# Nanobody replacements against a *Methanobacterium* protein

The target is the dinitrogenase iron-molybdenum cofactor biosynthesis domain-containing protein from *Methanobacterium*.

Target sequence: MGDDQIKNILFPTEDEMGLNSPICPHFGKTPYLTLLKVEDDIIMDLKVFETQGRHAGGHATAAEVVLINDGDVVICGNLGGKAVEILGNGGVQVFSGANGTVSQAFHQWKNEDLKPGSLEPCTEGHH

Starting nanobody, numbered sequentially along the chain: QVQLQESGGGLEQAGDSLRLSCAASGLTLSDYSMGWFRQAPGKEREFVAYIRWSRDKTYYTNSVKGRFTISRDNAKNTVYLQMNSLKPEDTAVYYCARKDRDEPVADLEQFSYWGQGTQVTVSS

Structure prediction before any mutation:
């Protein structure tokens, strides 16, 4: 299936306010994930998930929630090595350095103003 | 109506291999992400493996990584769980489940349709 028609793009967010939600700076501690379903850079749908589900044998991490919702792209501020590993194994493309709201971060991504997440974090101060 | 049916369970010894099958009727599986789950006696159902409808990307719970492989055969409308290096701890009823295409889920066990299960028993 061609992936250039529809993409599922996920953002760690501080609340449930959709496009106006602030990006949560720490992916692994995000209280919510906001999903944009995007076709040709047009937002076709928006959904919000609380990332702290009730325990039925274990909690899904934010990275795992991205995977089981068939995420293609994550746009975030910062994320840890465990999240990079989980998302990379699932074929999810990560972009870091986003700030502001979902709308603003989406715009940064469309304009190619964000770094691929495989360059984060800097262990010696450089990428 | 969607019907999922697991098969291939049985009694095995530790170290053996077993392949479970999950067949569907009433729809194609190629359009849906699928999961395998298991429930041992007296325990809660737990996630085992997941396969994405596009690109066949997979994810596994830690206790089965490197031993179990989820796959699909679209021509046979079937999803498989290949279980190698079986351990007594793998003893459980195994269920396949289908995620709805557009239904968001917040937990690994929030799937829409479930099979009836197949028993796998592993003795030492």
């Amino acid at each position: 299936m061609g992936d250039d028609q529809i993409k599922n793009i996920l953002f760690p967010t501080e609340d449930e306010m959709g496009l106006n939600s602030p990006i949560c700076p720490h992916f692994g501690k995000t209280p919510y994930l906001t999903l944009l379903k995007v076709e040709d850079d047009i937002i076709m749908d928006l959904k919000v998930f609380e990332t702290q589900g009730r325990h039925a044998g274990g909690h899904a991490t934010a990275a795992e929630v991205v995977l089981i919702n068939d995420g293609d792209v994550v746009i975030c501020g910062n994320l840890g090595g465990k999240a990079v590993e989980i998302l990379g194994n699932g074929g999810v493309q990560v972009f870091s350095g986003a700030n502001g709201t979902v709308s603003q971060a989406f715009h940064q991504w469309k304009n190619e103003d964000l770094k691929p997440g495989s360059l984060e974090p800097c262990t010696e101060g450089h990428h | 109506q969607v019907q999922l049916q697991e098969s291939g369970g049985g009694l095995e010894q530790a170290g053996d291999s077993l392949r479970l099958s999950c067949a569907a009727s009433g729809l194609t599986l190629s359009d849906y992400s699928m999961g395998w789950f298991r429930q041992a006696p007296g325990k809660e159902r737990e996630f085992v493996a997941y396969i994405r409808w596009s690109r066949d990307k997979t994810y596994y719970t830690n206790s089965v990584k490197g031993r179990f492989t989820i796959s699909r055969d679209n021509a046979k409308n079937t999803v498989y769980l290949q279980m190698n290096s079986l351990k007594p701890e793998d003893t459980a009823v195994y269920y396949c489940a289908r995620k709805d295409r557009d239904e968001p889920v917040a937990d690994l066990e929030q799937f829409s349709y479930w099979g009836q299960g197949t028993q796998v028993t592993v003795s030492s």

All structures and binding outcomes here are computational predictions, and none has been measured.

## S54N

Binder residue S54, in CDR2, has no stable contact with the target. Replacing it with asparagine gives a predicted gain, and this candidate becomes the parent, the design on which further replacements are made. N54 grazes target D4, so its longer polar side chain may help by reaching toward the target's N-terminus.

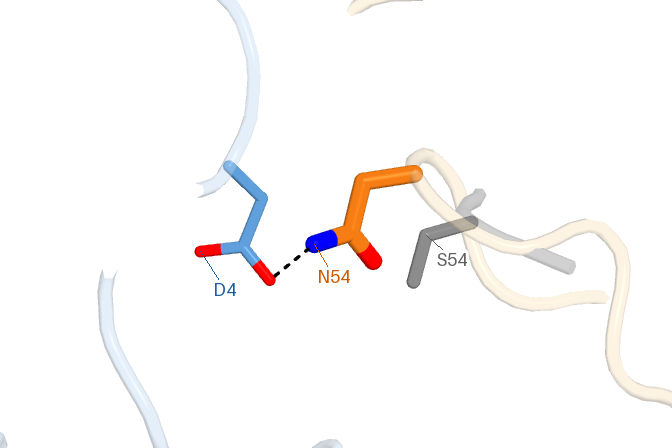
S54N beside target D4, with the old side chain in gray, the new one in orange and the target in blue. Dashes in these pictures mark polar contacts in a single prediction; the text follows the consensus of the predictions, so the two can differ.

## D31E/R55E/R101L

In the parent, D31 (CDR1) has no lasting contact, R55 (CDR2) forms a salt bridge with target D72, and R101 (CDR3) brushes target K37. Predicted binding is far weaker with the three replacements. E31 and L101 behave like their predecessors, but E55 loses the salt bridge. Reversing a charge near an acidic patch is the likeliest cause, although it is not tested alone.

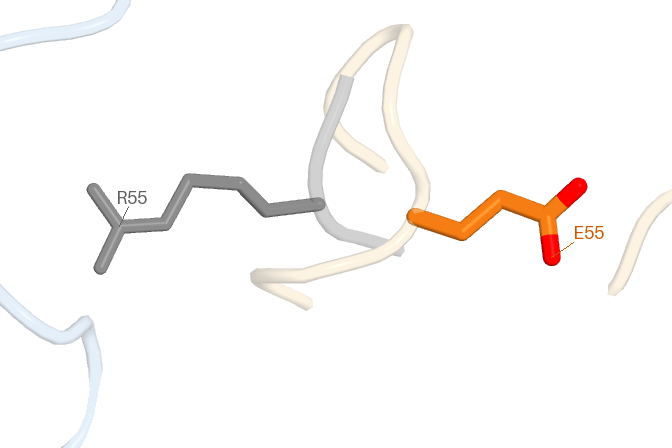
R55E, with the old binder laid onto the new pose and no target residue near enough to draw.

## A106Y

The binder's A106, in CDR3, lightly touches target F49, E50 and V65. The tyrosine candidate is far inferior by the score. It cannot be placed reliably on the target, which suggests that the space around the alanine methyl is too small for an aromatic ring.

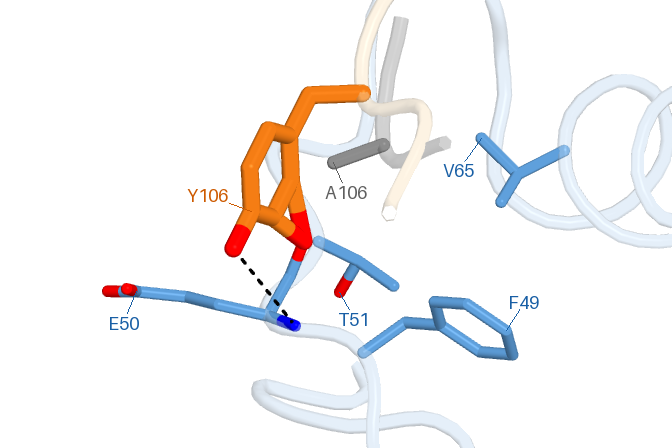
A106Y with target F49, E50, T51 and V65.

## N54T

Threonine replaces the parent's N54, the CDR2 residue that grazes target D4. The result is a predicted loss, so N54 stays. T54 makes a marginal contact with target D3 instead. Asparagine may reach better than either serine or threonine, but such faint contacts explain little.

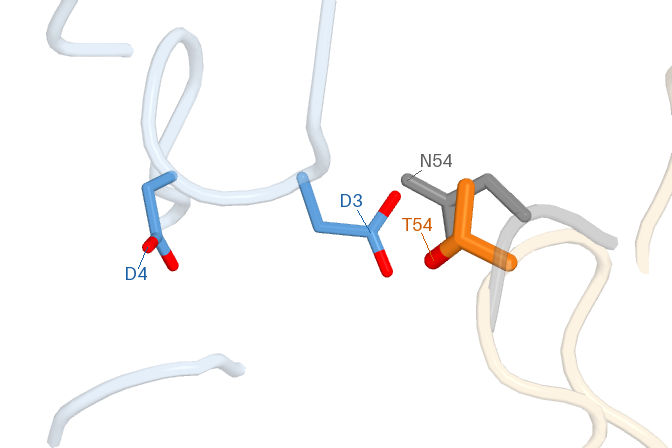
N54T near target D3 and D4.

## Y50R

Binder Y50, in CDR2, lies against target I68 and hydrogen-bonds to both the I68 backbone and target D70. Arginine here brings a large predicted loss. No dependable binding geometry emerges. Although arginine could pair with D70, it probably cannot reproduce the fit of a rigid ring carrying a well-placed hydroxyl.

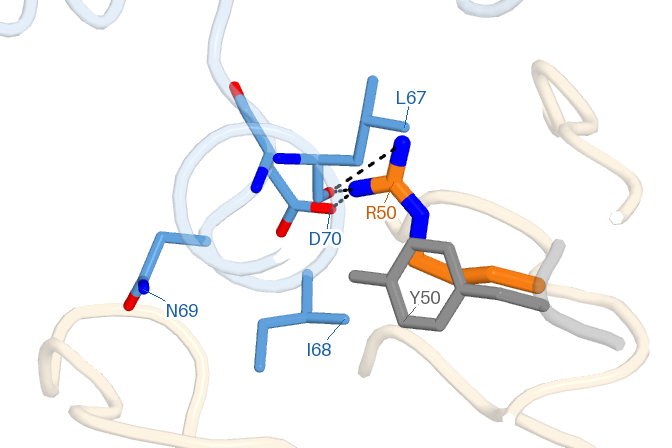
Y50R with target L67, I68, N69 and D70.

## Y32I

The parent's Y32, in CDR1, makes no consistent target contact. With isoleucine, predicted binding is weaker. I32 also stays off the target, but CDR3 contacts shift: binder K99 and D102 gain salt bridges to target D70 and K37, respectively, while K99 loses its packing with target N69. The tyrosine may therefore matter indirectly, by supporting the neighboring loop.

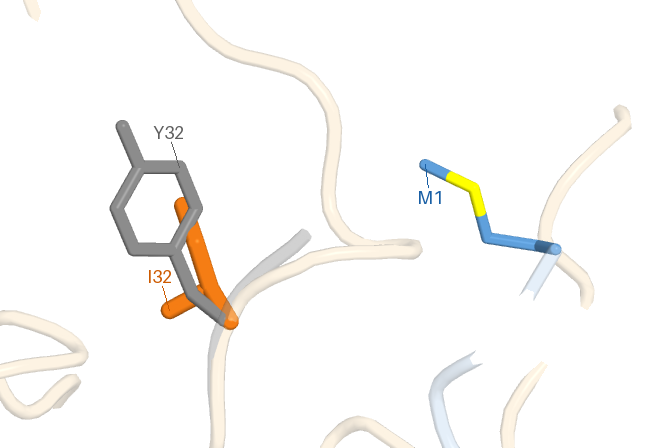
Y32I shown with target M1.

## Y50M

Methionine replaces binder Y50, whose ring and hydroxyl engage target I68 and D70. By the score, this candidate is far inferior to the parent. Its position on the target is uncertain. Methionine retains hydrophobic bulk, so the likely deficit is the ring's shape, its hydrogen bonds or both.

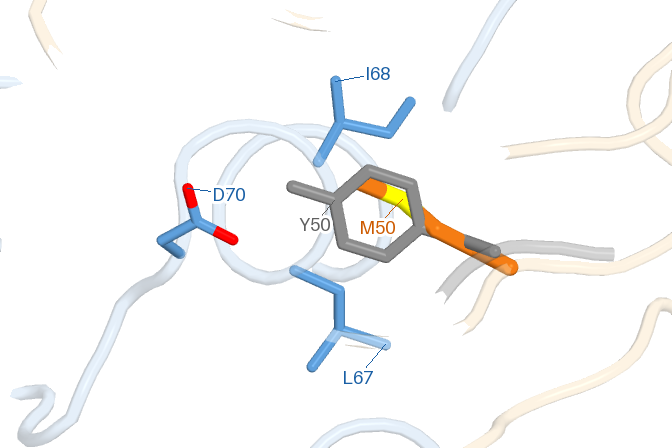
Y50M with target L67, I68 and D70.

## R101S/V105I

Both replacements fall in CDR3, where R101 brushes target K37, and V105 rests on target I68 while its backbone hydrogen-bonds to target N69. Together they produce a predicted loss. I105 keeps the valine's contacts, S101 no longer reaches the target, and binder R55 loses its salt bridge to target D72. These lost contacts may account for the result, but neither replacement can be singled out.

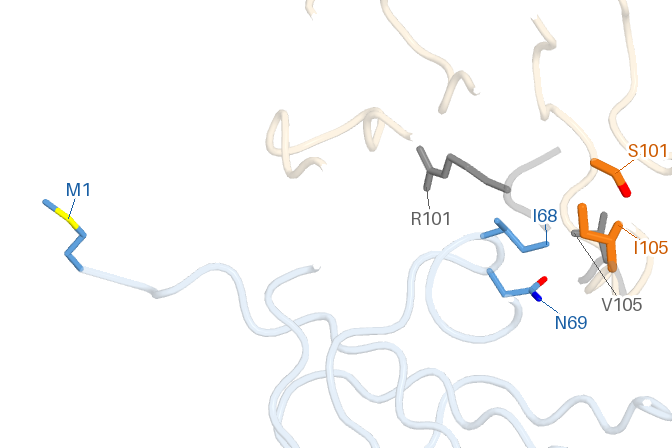
V105I and R101S with target M1, I68 and N69.

## D31E/Y50E/K99R

In the parent, D31 has no stable partner, Y50 engages target I68 and D70, and K99 (CDR3) lies along target I68 and N69. Predicted binding is much weaker for this candidate. The modelled complex is too uncertain to assign contacts. Y50E is the main suspect, since it removes the ring and puts a negative charge near target D70, though the other replacements may contribute.

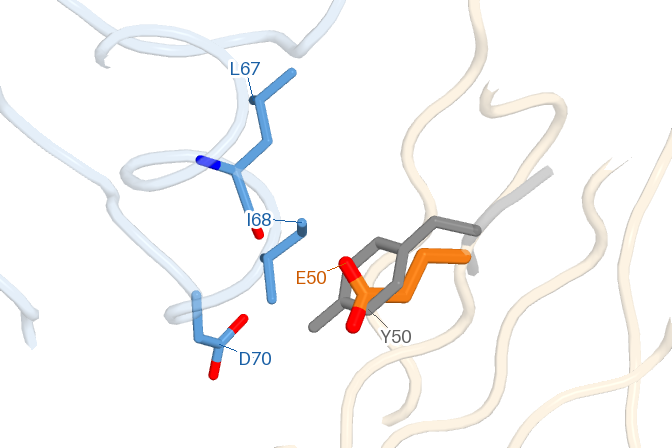
Y50E with target L67, I68 and D70.

## K57F/K99R/L108F

Binder K57, in CDR2, skims target G90 and G91. In CDR3, K99 contacts target I68 and N69, and L108 contacts target A60 and I68. The candidate is superior by the score and becomes the parent, carrying all three replacements along with S54N.

F57 now sits against target L67 and G90. R99 keeps the N69 contact, hydrogen-bonds to the I68 backbone and forms a salt bridge with target D70. F108 adds target E64 to the leucine's contacts, and binder D107 gains contact with target G58. Broader aromatic packing and arginine's capacity for several polar bonds plausibly both help, but their shares cannot be separated.

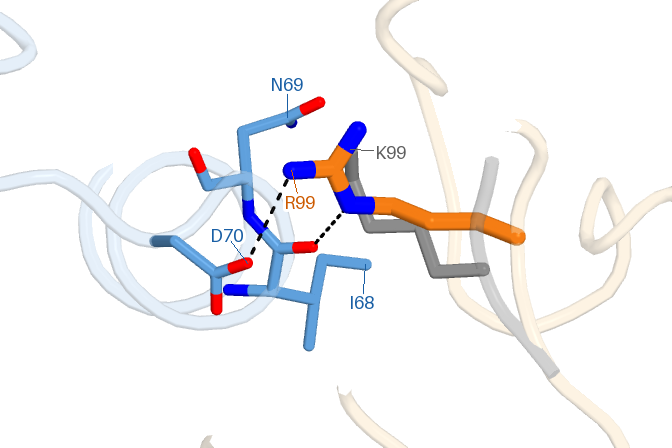
K99R with target I68, N69 and D70.

## Y50R/Y59V

Two CDR2 tyrosines change: Y50, the partner of target I68 and D70, and Y59, which lies against target E64 and L67 and hydrogen-bonds to E64. A large predicted loss follows. R50 forms a salt bridge with D70 and bonds to the L67 backbone but gives up I68, while V59 retains only L67. Binder F57 shifts from target L67 to G91, and binder R99 gains packing with I68. The new contacts apparently do not make up for those of the two rings.

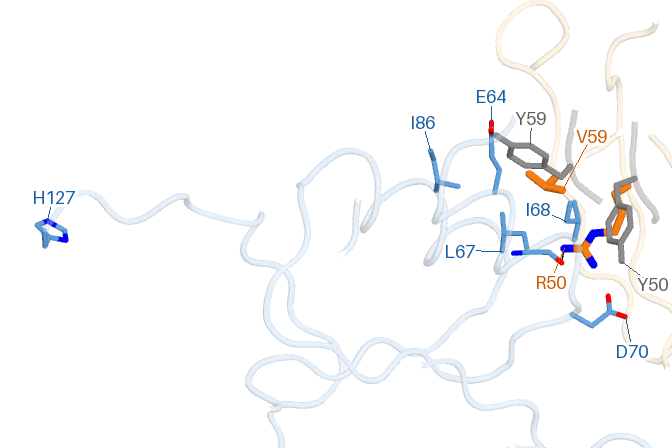
Y50R and Y59V with target E64, L67, I68, D70, I86 and H127.

## Y50K/Y59F

The same binder tyrosines, Y50 at target I68 and D70 and Y59 at target E64 and L67, become lysine and phenylalanine. This candidate is inferior to the parent by the score. K50 pairs with D70, bonds to the L67 backbone and still touches I68, whereas F59 contacts only L67. Binder F57 and R99 shift as in the preceding candidate, and binder D107 leaves target G58. Retaining I68 packing or a ring at position 59 may explain why the loss is smaller than with Y50R/Y59V.

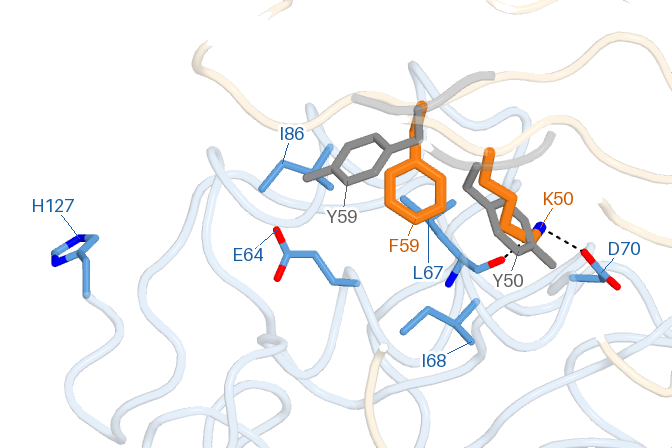
Y50K and Y59F with target E64, L67, I68, D70, I86 and H127.

## F108H

The parent's F108, in CDR3, covers target A60, E64 and I68. Predicted binding is far weaker with histidine. H108 keeps A60 and I68 but loses E64, suggesting that a smaller, more polar ring is a poor match for this face of the target helix.

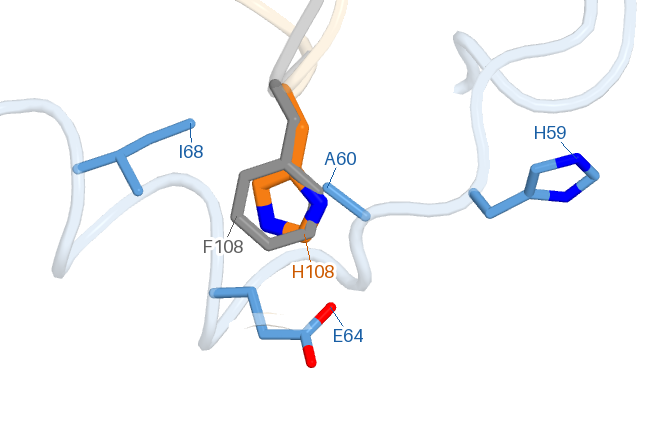
F108H with target H59, A60, E64 and I68.

## P104E

Binder P104, in CDR3, rests against target K47 and F49. Glutamate gives a predicted loss. E104 keeps both contacts and adds a salt bridge to K47, so the contacts alone do not explain the outcome. Proline's restraint on the loop may be worth more than the added charge pair.

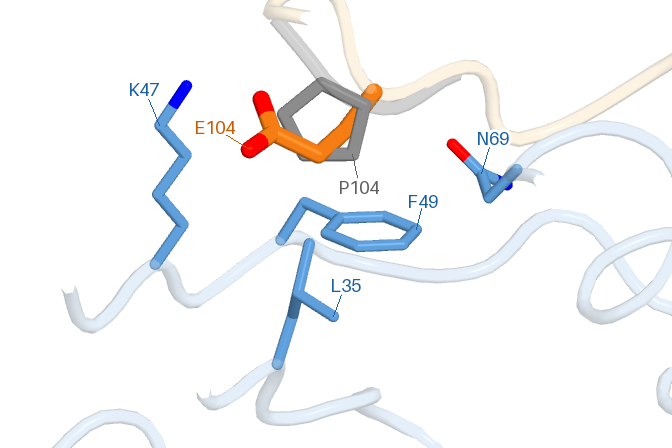
P104E with target L35, K47, F49 and N69.

## Y59M/R101P

In the parent, Y59 contacts target L67 and hydrogen-bonds to target E64, while R101 only brushes target K37. Predicted binding is stronger, and both replacements are kept. M59 touches L67 alone, and the P101 backbone gains a hydrogen bond to K37. Binder E44 loses its hydrogen bond to target H59. Proline may steady CDR3 while methionine preserves hydrophobic contact, but neither is tested alone.

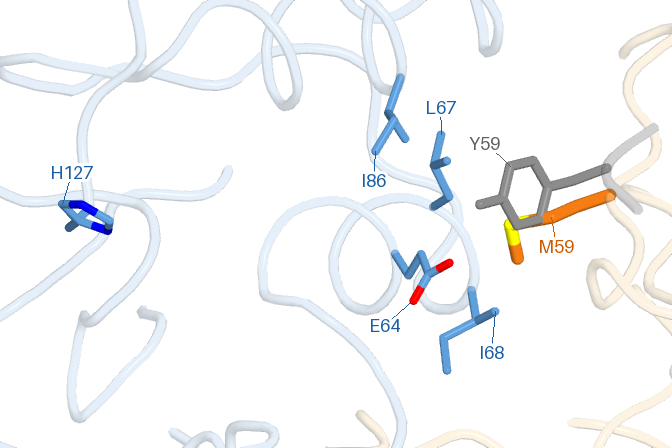
Y59M with target E64, L67, I68, I86 and H127.

## S54N/K57F/Y59M/K99R/R101P/L108F

The best design overall combines these six replacements. It is far superior to the starting nanobody by the score, and its interface is predicted with confidence.

Final sequence: QVQLQESGGGLEQAGDSLRLSCAASGLTLSDYSMGWFRQAPGKEREFVAYIRWNRDFTMYTNSVKGRFTISRDNAKNTVYLQMNSLKPEDTAVYYCARRDPDEPVADFEQFSYWGQGTQVTVSS

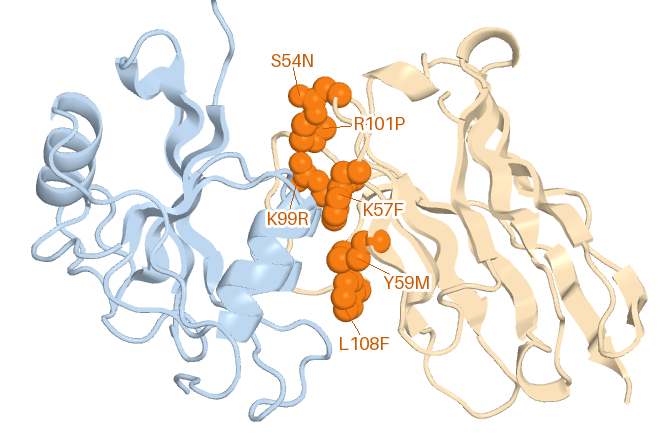
The whole final complex, with the target in pale blue, the binder in pale orange and side chains that differ from the start as orange spheres.

## What the predictions favor

The predictions favor a binder that surrounds target I68 with nonpolar surface and offers hydrogen-bond donors and positive charge to target D70 and D72. Binder Y50 serves both I68 and D70, and every candidate that replaces it is inferior by the score. Binder V105 and F108 also cover I68, with phenylalanine strongly preferred to histidine at 108. On the polar side, binder S33 and R99 engage D70, R52 pairs with D72, and R55 bonds to the backbone of target G71, G90 and G91.

Around this core, the favored design places hydrophobic F57 and M59 against target L67, and D107 along target G58 to A60. It keeps asparagine at binder position 54 and has prolines at 101 and 104, facing the target's strands.

The predictions argue against a bulky ring at binder position 106, glutamate at 104 and probably at 55, and isoleucine in place of Y32. An added salt bridge is not enough to justify a replacement, since several candidates gain one and still show weaker predicted binding.